# Two Helices Against a Phasin: A Case Study in Recognition

The target was a phasin family protein from *Halomonas*; the sequence used may be one domain of it. Phasins are best known as proteins that coat the polyester storage granules of bacteria. Every structure and every binding outcome below was computed, and none was measured in a laboratory.

Target sequence: MQDKMIDAFNEQAREFFTPMRKLNTLMLDNMERVTQYQLDAMKRYSQMGTSRLRDATDVSDAEQFRDFGTRQVEMMTELSNLMLEDARAMSEMSLRFKSELEALYGESGEAMAESADEAPKEETGPAKATSQASRKRS

The binder was a minibinder of 78 residues, and each trial changed it by one swap.

Starting binder sequence: GDDSDAIAAARAFLRGTFLFFKFDFLAVLDVLRELAQSSDEEVRELARENIEQEIAIFESFEREIEELLERLDEEERR

The site lay along the target's helices, from Gln38 to Thr57 and from Ala62 to Lys98, with Val59 and Ser60 in the loop between. Much of it was nonpolar: Met42, Met76, Met83, Leu79, Leu84 and Leu95, with the aromatic rings of Tyr45, Phe65 and Phe68. Arg52 and Asp86 added charge, and Gly49 and Gly69 left places with no side chain.

The binder met this surface with two helices. In helix 1, Phe13, Phe20 and Phe21 lay near target Tyr45, Asp24 formed a salt bridge with target Arg52, and Leu35 sat against target Phe65. In helix 2, Ala47 also met Phe65, Glu54 formed a second salt bridge with Arg52, and Ile57, Phe61 and Ile65 ran along the target's methionines. Each swap was judged against the incumbent, the best design up to that point.

## Trial 1: Phe61→Leu

Phe61, in binder helix 2, lay against target Met76, Leu79, Ser80 and Met83. The swap kept a nonpolar side chain but removed the ring. Predicted binding was weaker, and the incumbent stayed. Leu61 kept only Leu79 and Met83, and some helix 1 contacts with target Ser91, Ala87 and Met83 also disappeared. The likely reason is that leucine offered less surface than the ring.

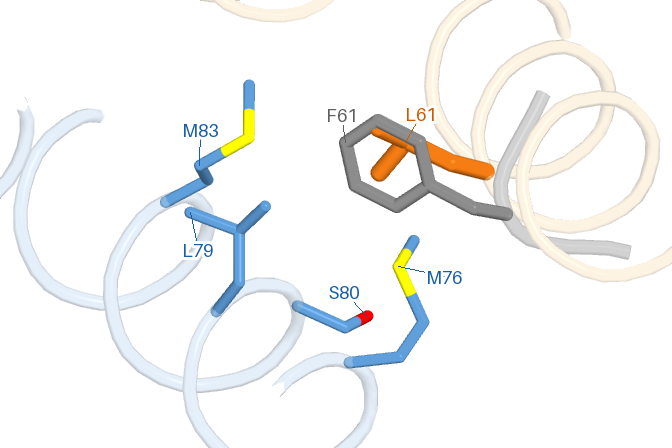
Phe61→Leu, with the old side chain in gray, the new one in orange and target residues Met76, Leu79, Ser80 and Met83 in blue. Each close-up shows one of several predicted models, with close polar atoms joined by dashes; some don't hold up in repeat predictions, and the text doesn't count them.

## Trial 2: Ala47→Phe

Ala47, in binder helix 2, was a small residue resting on target Phe65. The swap put a large aromatic ring there. It came out far behind in the prediction and was dropped. The model gave no reliable placement for the new residue, so its contacts cannot be read. A plausible inference is that the ring was too bulky for a place that alanine filled.

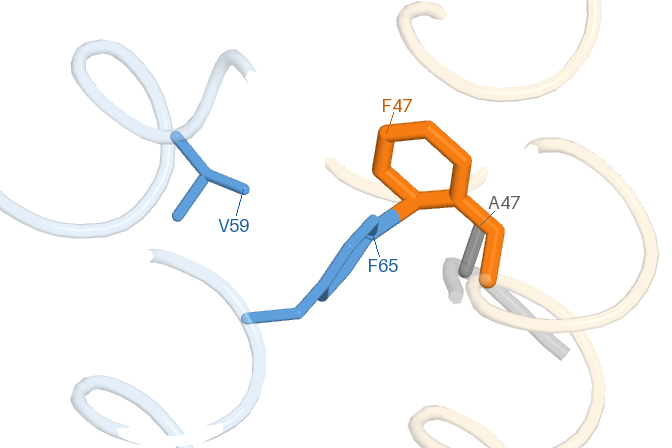
Ala47→Phe, with target residues Val59 and Phe65.

## Trial 3: Ile65→Val

Ile65, in binder helix 2, touched target Met83. Valine is also nonpolar, but one carbon smaller. The swap was predicted to be deleterious, and Ile65 was retained. Val65 made only marginal contact with Met83, and binder Gln53 lost its packing against target Gly69. The shorter side chain probably left Met83 less well covered.

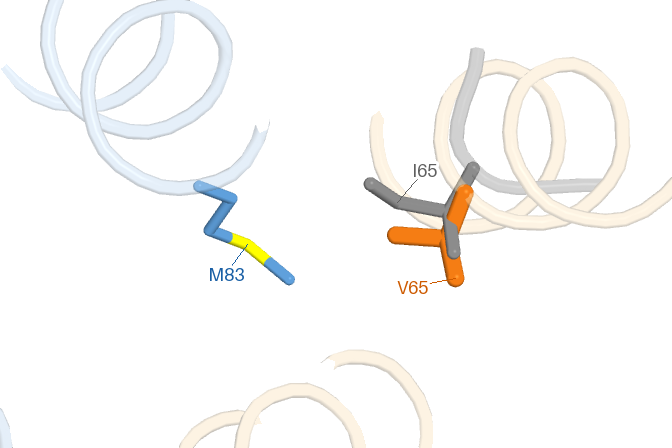
Ile65→Val, with target residue Met83.

## Trial 4: Asp3→Ile

Asp3, near the start of binder helix 1, rested against target Leu95. The swap exchanged an acidic side chain for a nonpolar one. Predicted affinity fell, so Asp3 remained. Ile3 had only a faint contact with Leu95. That is a loss, but the contacts do not explain why a nonpolar residue should do worse beside a leucine.

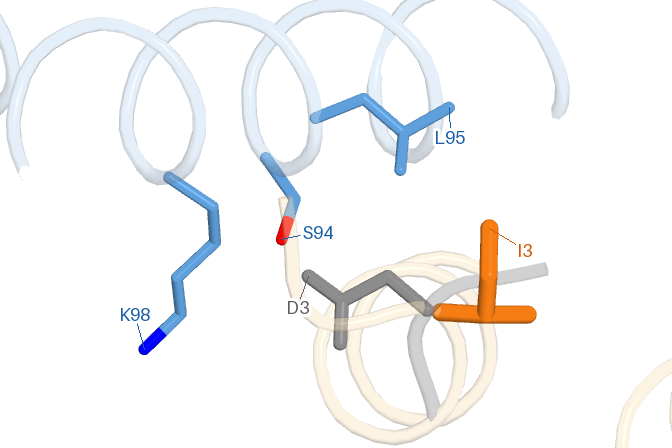
Asp3→Ile, with target residues Ser94, Leu95 and Lys98.

## Trial 5: Phe21→Thr

Phe21, in binder helix 1, sat among target Tyr45, Met48 and Leu79. The swap replaced its ring with a small, partly polar side chain. The variant was predicted to bind much more weakly, and the incumbent held. Thr21 only grazed target Leu79 and Met83, and the binder settled differently on the target. Binder Phe13 lost target Tyr45, and Asp24 lost its salt bridge with target Arg52. Threonine was probably too small to fill the space left by the ring.

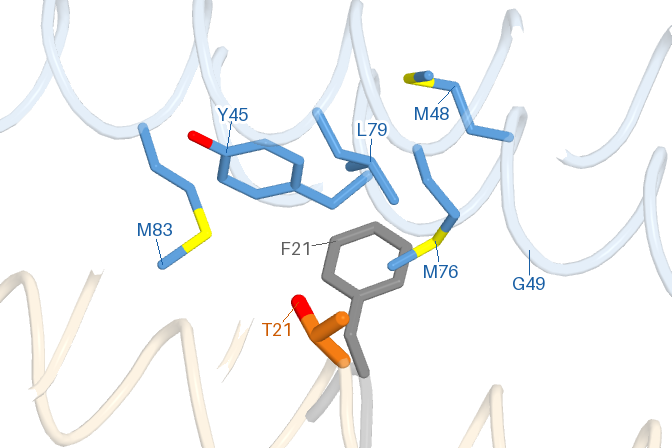
Phe21→Thr, with target residues Tyr45, Met48, Gly49, Met76, Leu79 and Met83.

## Trial 6: Glu54→Ser

Glu54, in binder helix 2, formed a salt bridge with target Arg52. The swap left a short, uncharged side chain. In the prediction it fell far behind the incumbent, which was kept. No trustworthy position emerged for Ser54, so its contacts stay unknown. Serine has no negative charge to pair with Arg52, which may account for the loss.

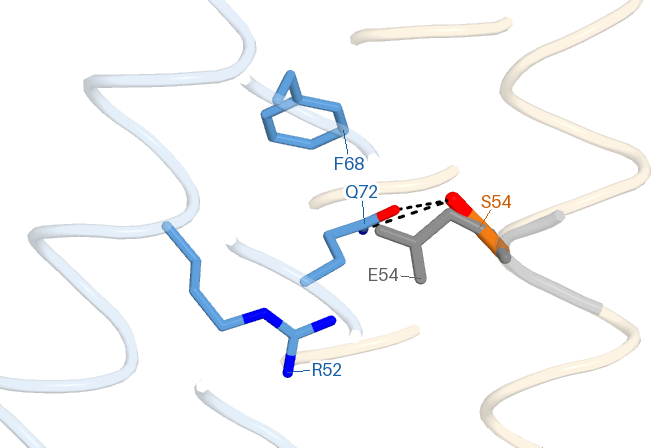
Glu54→Ser, with target residues Arg52, Phe68 and Gln72.

## Trial 7: Glu54→Tyr

The same binder position was tried with a large aromatic residue in place of the glutamate that paired with target Arg52. Predicted binding was again far weaker, and Glu54 stayed. Tyr54 did make a hydrogen bond to Arg52 and lay against target Met76. Binder Glu42 gained a salt bridge with target Arg66, but helix 1 lost contacts with target Tyr45, Arg52 and Phe68. As with serine, the missing negative charge is a likely factor; here a hydrogen bond did not make up for it.

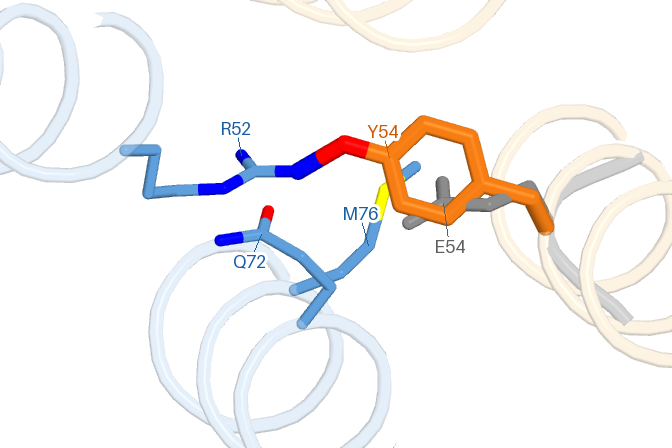
Glu54→Tyr, with the old binder laid onto the new pose and target residues Arg52, Gln72 and Met76.

## Trial 8: Thr17→Trp

Thr17, in binder helix 1, touched target Tyr45 and Met83. The swap put the largest natural side chain in its place. The variant was predicted to bind more tightly and became the new incumbent, so Trp17 was carried forward. Trp17 kept both earlier contacts and added target Tyr37, Gln38, Ala41, Asp86, Ala87 and Met90, with a hydrogen bond to Gln38. Its broad aromatic surface probably suited this largely nonpolar patch.

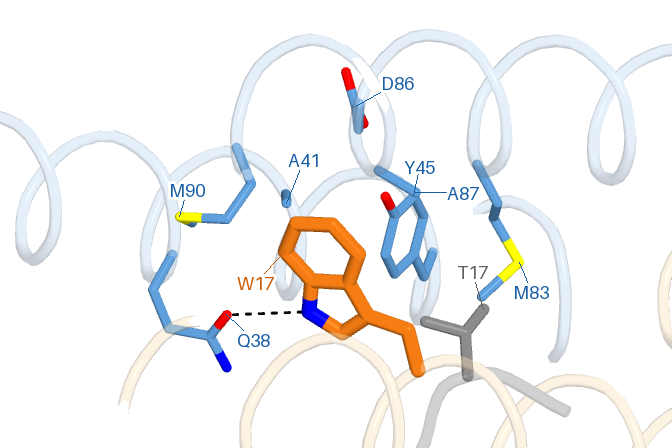
Thr17→Trp, with target residues Gln38, Ala41, Tyr45, Met83, Asp86, Ala87 and Met90.

## Trial 9: Phe21→Gln

With Trp17 in place, binder Phe21 was modelled against target Met76, Leu79, Ser80 and Met83. The swap introduced a polar side chain longer than threonine. It was predicted to be neutral, and Phe21 was kept. Gln21 held only Leu79, while Trp17 lost target Met83. Glutamine's greater length may have helped it where threonine failed, but the two were tried beside different residues at position 17, so the comparison is not clean.

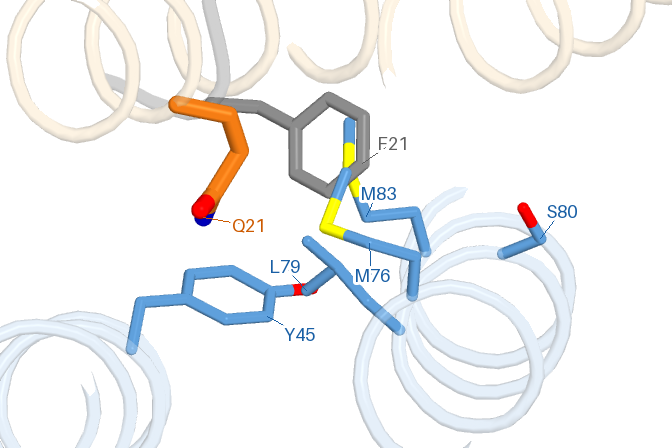
Phe21→Gln, with target residues Tyr45, Met76, Leu79, Ser80 and Met83.

## Trial 10: Leu68→Trp

Leu68, toward the end of binder helix 2, lay against target Ala87 and Arg88. The swap offered a much larger aromatic surface. Predicted affinity was essentially unchanged, and the incumbent stayed. Trp68 met target Leu84 instead, and Trp17 lost target Ala41. The added bulk seems to have exchanged contacts rather than extended them.

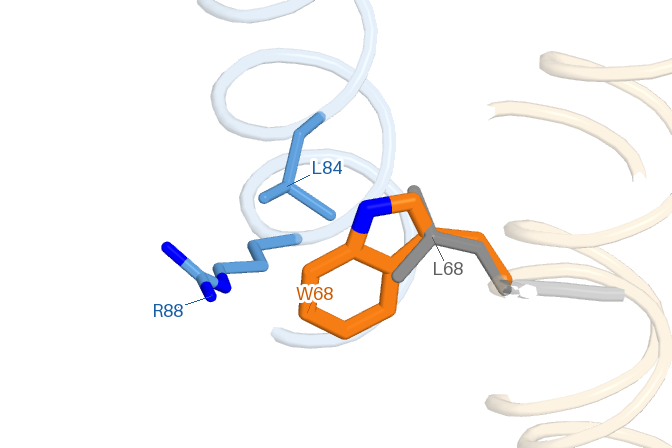
Leu68→Trp, with the old binder laid onto the new pose and target residues Leu84 and Arg88.

## Trial 11: Ile57→Lys

Ile57, in binder helix 2, rested on target Met76. The swap brought a positive charge to this position. It was predicted to be strongly deleterious, and Ile57 was retained. Lys57 touched target Val73 rather than Met76, and binder Phe21 and Gln53 each lost a contact. A charged group is probably costly beside these nonpolar side chains.

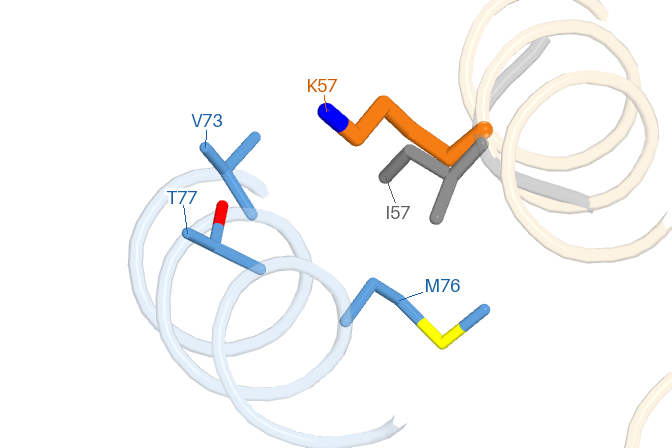
Ile57→Lys, with the old binder laid onto the new pose and target residues Val73, Met76 and Thr77.

## Trial 12: Leu14→Phe

Leu14, in binder helix 1, sat against target Ala87 and Met90. The swap enlarged a side chain that was already nonpolar. The variant came out far behind in the prediction, and Leu14 stayed. The modelled position of Phe14 was too uncertain to interpret. Since both residues are nonpolar, the ring's extra size is the likelier problem.

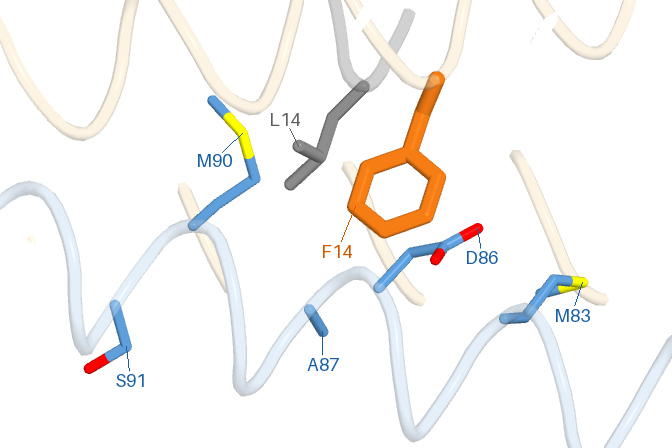
Leu14→Phe, with target residues Met83, Asp86, Ala87, Met90 and Ser91.

## Trial 13: Glu75→Gln

Glu75, near the end of binder helix 2, lay against target Leu95, and its own backbone hydrogen-bonded to target Lys98. The swap removed the charge while nearly preserving size. Predicted binding was level with the incumbent, which was kept. Gln75 had no lasting contact with the target, and Trp17 lost target Ala41. The original contacts at this end of the helix probably contributed little.

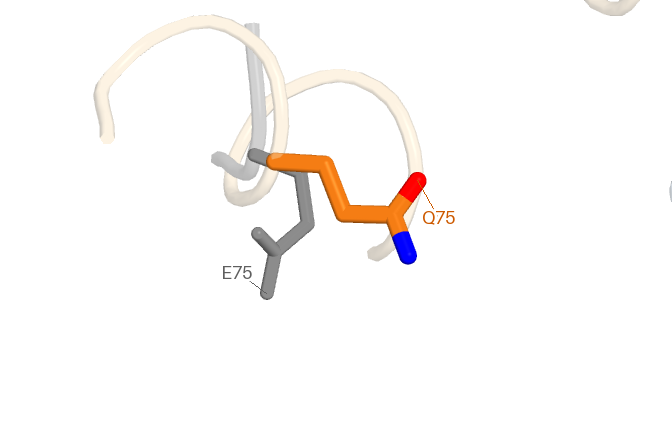
Glu75→Gln, with the old binder laid onto the new pose; no target residue is close enough to be drawn.

## Trial 14: Phe61→Gln

Phe61 now lay against target Ser80, Met83 and Leu84. This swap replaced the ring with a polar side chain. The variant was predicted to bind far more weakly, and Phe61 remained. Gln61 kept Ser80 and Leu84 but lost Met83. A polar group is a poor match for methionine, and, as with leucine, the ring's surface was gone.

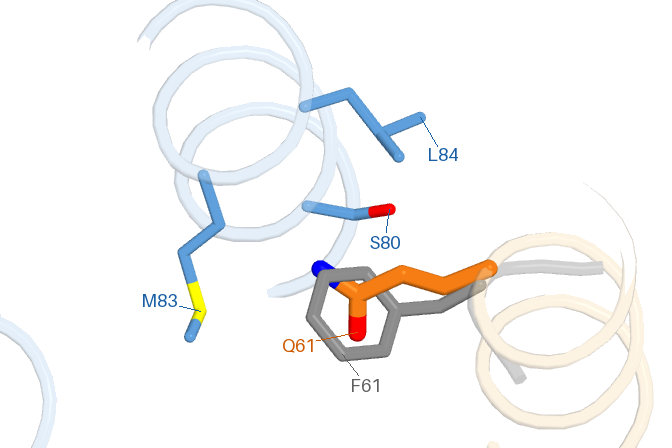
Phe61→Gln, with target residues Ser80, Met83 and Leu84.

## Trial 15: Glu42→Thr

Glu42, at the start of binder helix 2, formed a salt bridge with target Arg66. The swap removed its charge. The prediction showed no real difference, and the incumbent stayed. Thr42 made no stable contact with the target. This salt bridge seems to have added little to predicted affinity.

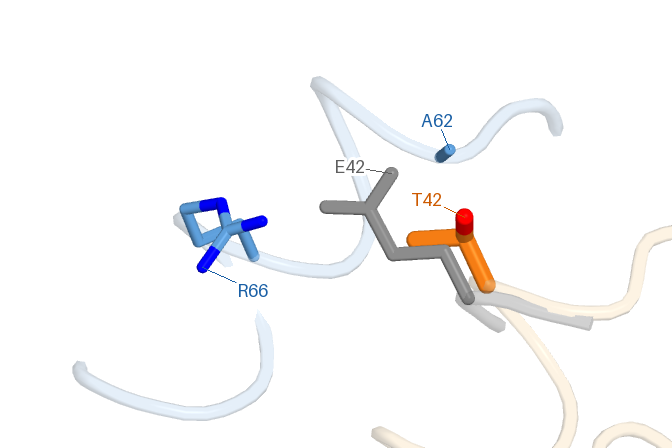
Glu42→Thr, with target residues Ala62 and Arg66.

## Trial 16: Glu75→Tyr

Glu75 again began with its contact to target Leu95 and its backbone hydrogen bond to target Lys98. The swap supplied an aromatic ring. It too was predicted to be neutral, and Glu75 was kept. Tyr75 found no lasting partner on the target, and small changes appeared around Trp17, Phe21 and Gln53. Like the glutamine result, this suggests a position of little consequence.

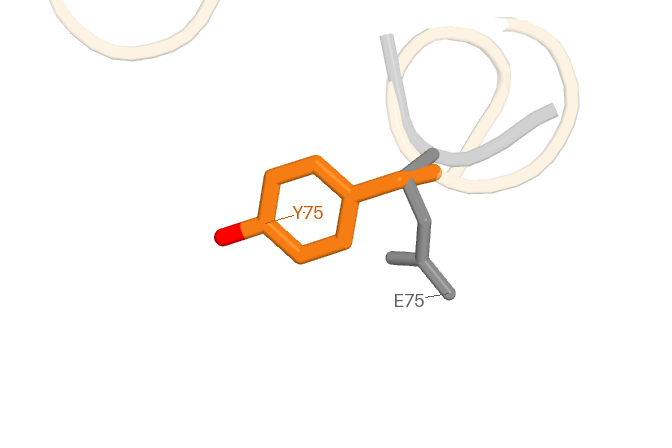
Glu75→Tyr, with the old binder laid onto the new pose; no target residue is close enough to be drawn.

## Trial 17: Val28→Thr

Val28, in binder helix 1, lay against target Arg52. Threonine is similar in size but carries a hydroxyl group. Predicted binding held steady, and Val28 was retained. Thr28 made a hydrogen bond to Arg52 in place of the packing contact. The polar gain may have offset the nonpolar loss.

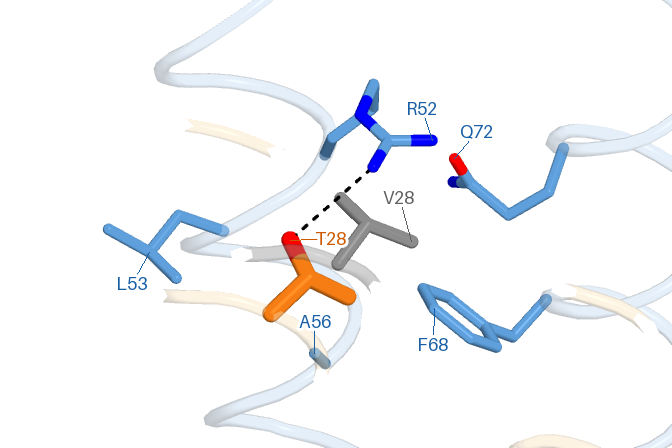
Val28→Thr, with target residues Arg52, Leu53, Ala56, Phe68 and Gln72.

## Trial 18: Leu72→Ile

Leu72, late in binder helix 2, touched target Ser91. The swap kept the same atoms in a different branching pattern. The two designs were predicted to bind about equally well, and the incumbent stayed. Ile72 lost its hold on the target, while binder Phe20 gained Gly49 and Phe21 exchanged Met83 for Met48. The contact with Ser91 was probably of minor value.

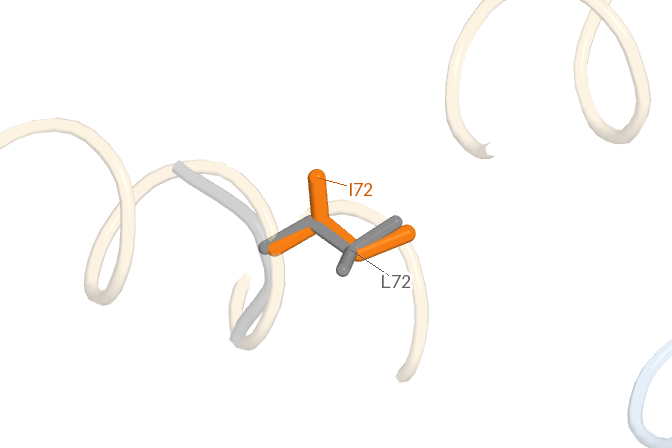
Leu72→Ile, with the old binder laid onto the new pose; no target residue is close enough to be drawn.

## Trial 19: Leu35→Lys

Leu35, near the end of binder helix 1, rested on target Phe65. The swap gave a long side chain with a positively charged end. It came out ahead in the prediction and replaced the incumbent, with Lys35 joining Trp17. The lysine side chain kept Phe65, added contact with target Thr57 and Val59, and hydrogen-bonded to the backbone of both. Lysine probably suited the spot by pairing a nonpolar stem with a polar end.

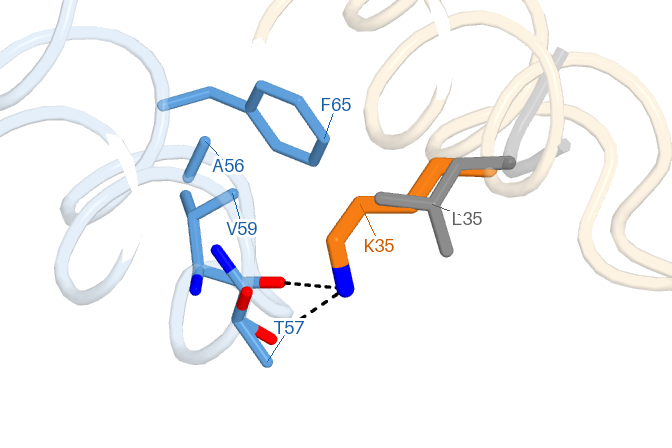
Leu35→Lys, with the old binder laid onto the new pose and target residues Ala56, Thr57, Val59 and Phe65.

## The final design

The best design carried two swaps, Thr17→Trp and Leu35→Lys, and was predicted to bind far more strongly than the starting binder. In its final model, Trp17 lay against target Met42, Tyr45 and Met83, a smaller set than when it was first introduced, so its outer contacts are less certain. Lys35 kept its hydrogen bonds to the backbone of target Thr57 and Val59.

Final binder sequence: GDDSDAIAAARAFLRGWFLFFKFDFLAVLDVLREKAQSSDEEVRELARENIEQEIAIFESFEREIEELLERLDEEERR

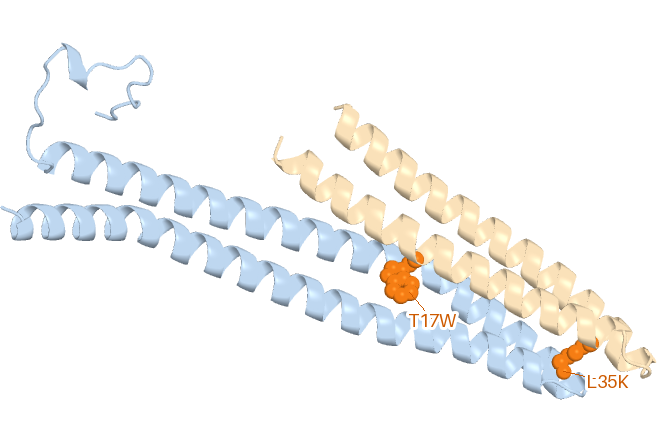
The whole final complex, with the target in pale blue, the binder in pale orange and the side chains that differ from the start as orange spheres.

## What this target wants from a binder

The predictions favor a mostly nonpolar binder face whose side chains are sized position by position. At position 17, a large aromatic residue is favored against target Tyr45 and Met83. Position 61 wants phenylalanine near Met83, since both leucine and glutamine were predicted to be worse. Position 65 favors isoleucine over the smaller valine, and position 57 favors isoleucine over a charged lysine.

Bulk is not welcome everywhere. The predictions favor leucine at position 14 and alanine at position 47, where phenylalanine fared far worse in each case. Position 21 is less settled: threonine did badly beside Thr17, yet glutamine was neutral beside Trp17.

Polar groups appear to help where they have a partner. Glutamate at position 54 is favored opposite target Arg52, and neither serine nor tyrosine replaced it. Lysine at position 35 is favored where it can reach the backbone of Thr57 and Val59 while still covering Phe65. At position 3, aspartate is preferred to isoleucine for reasons the contacts leave open.

Positions 28, 42, 68, 72 and 75 tolerated the swaps tried, which makes them reasonable places to adjust other properties. What the predictions advise against is a charge facing Met76, a large ring at position 14 or 47, and the loss of the acidic group facing Arg52.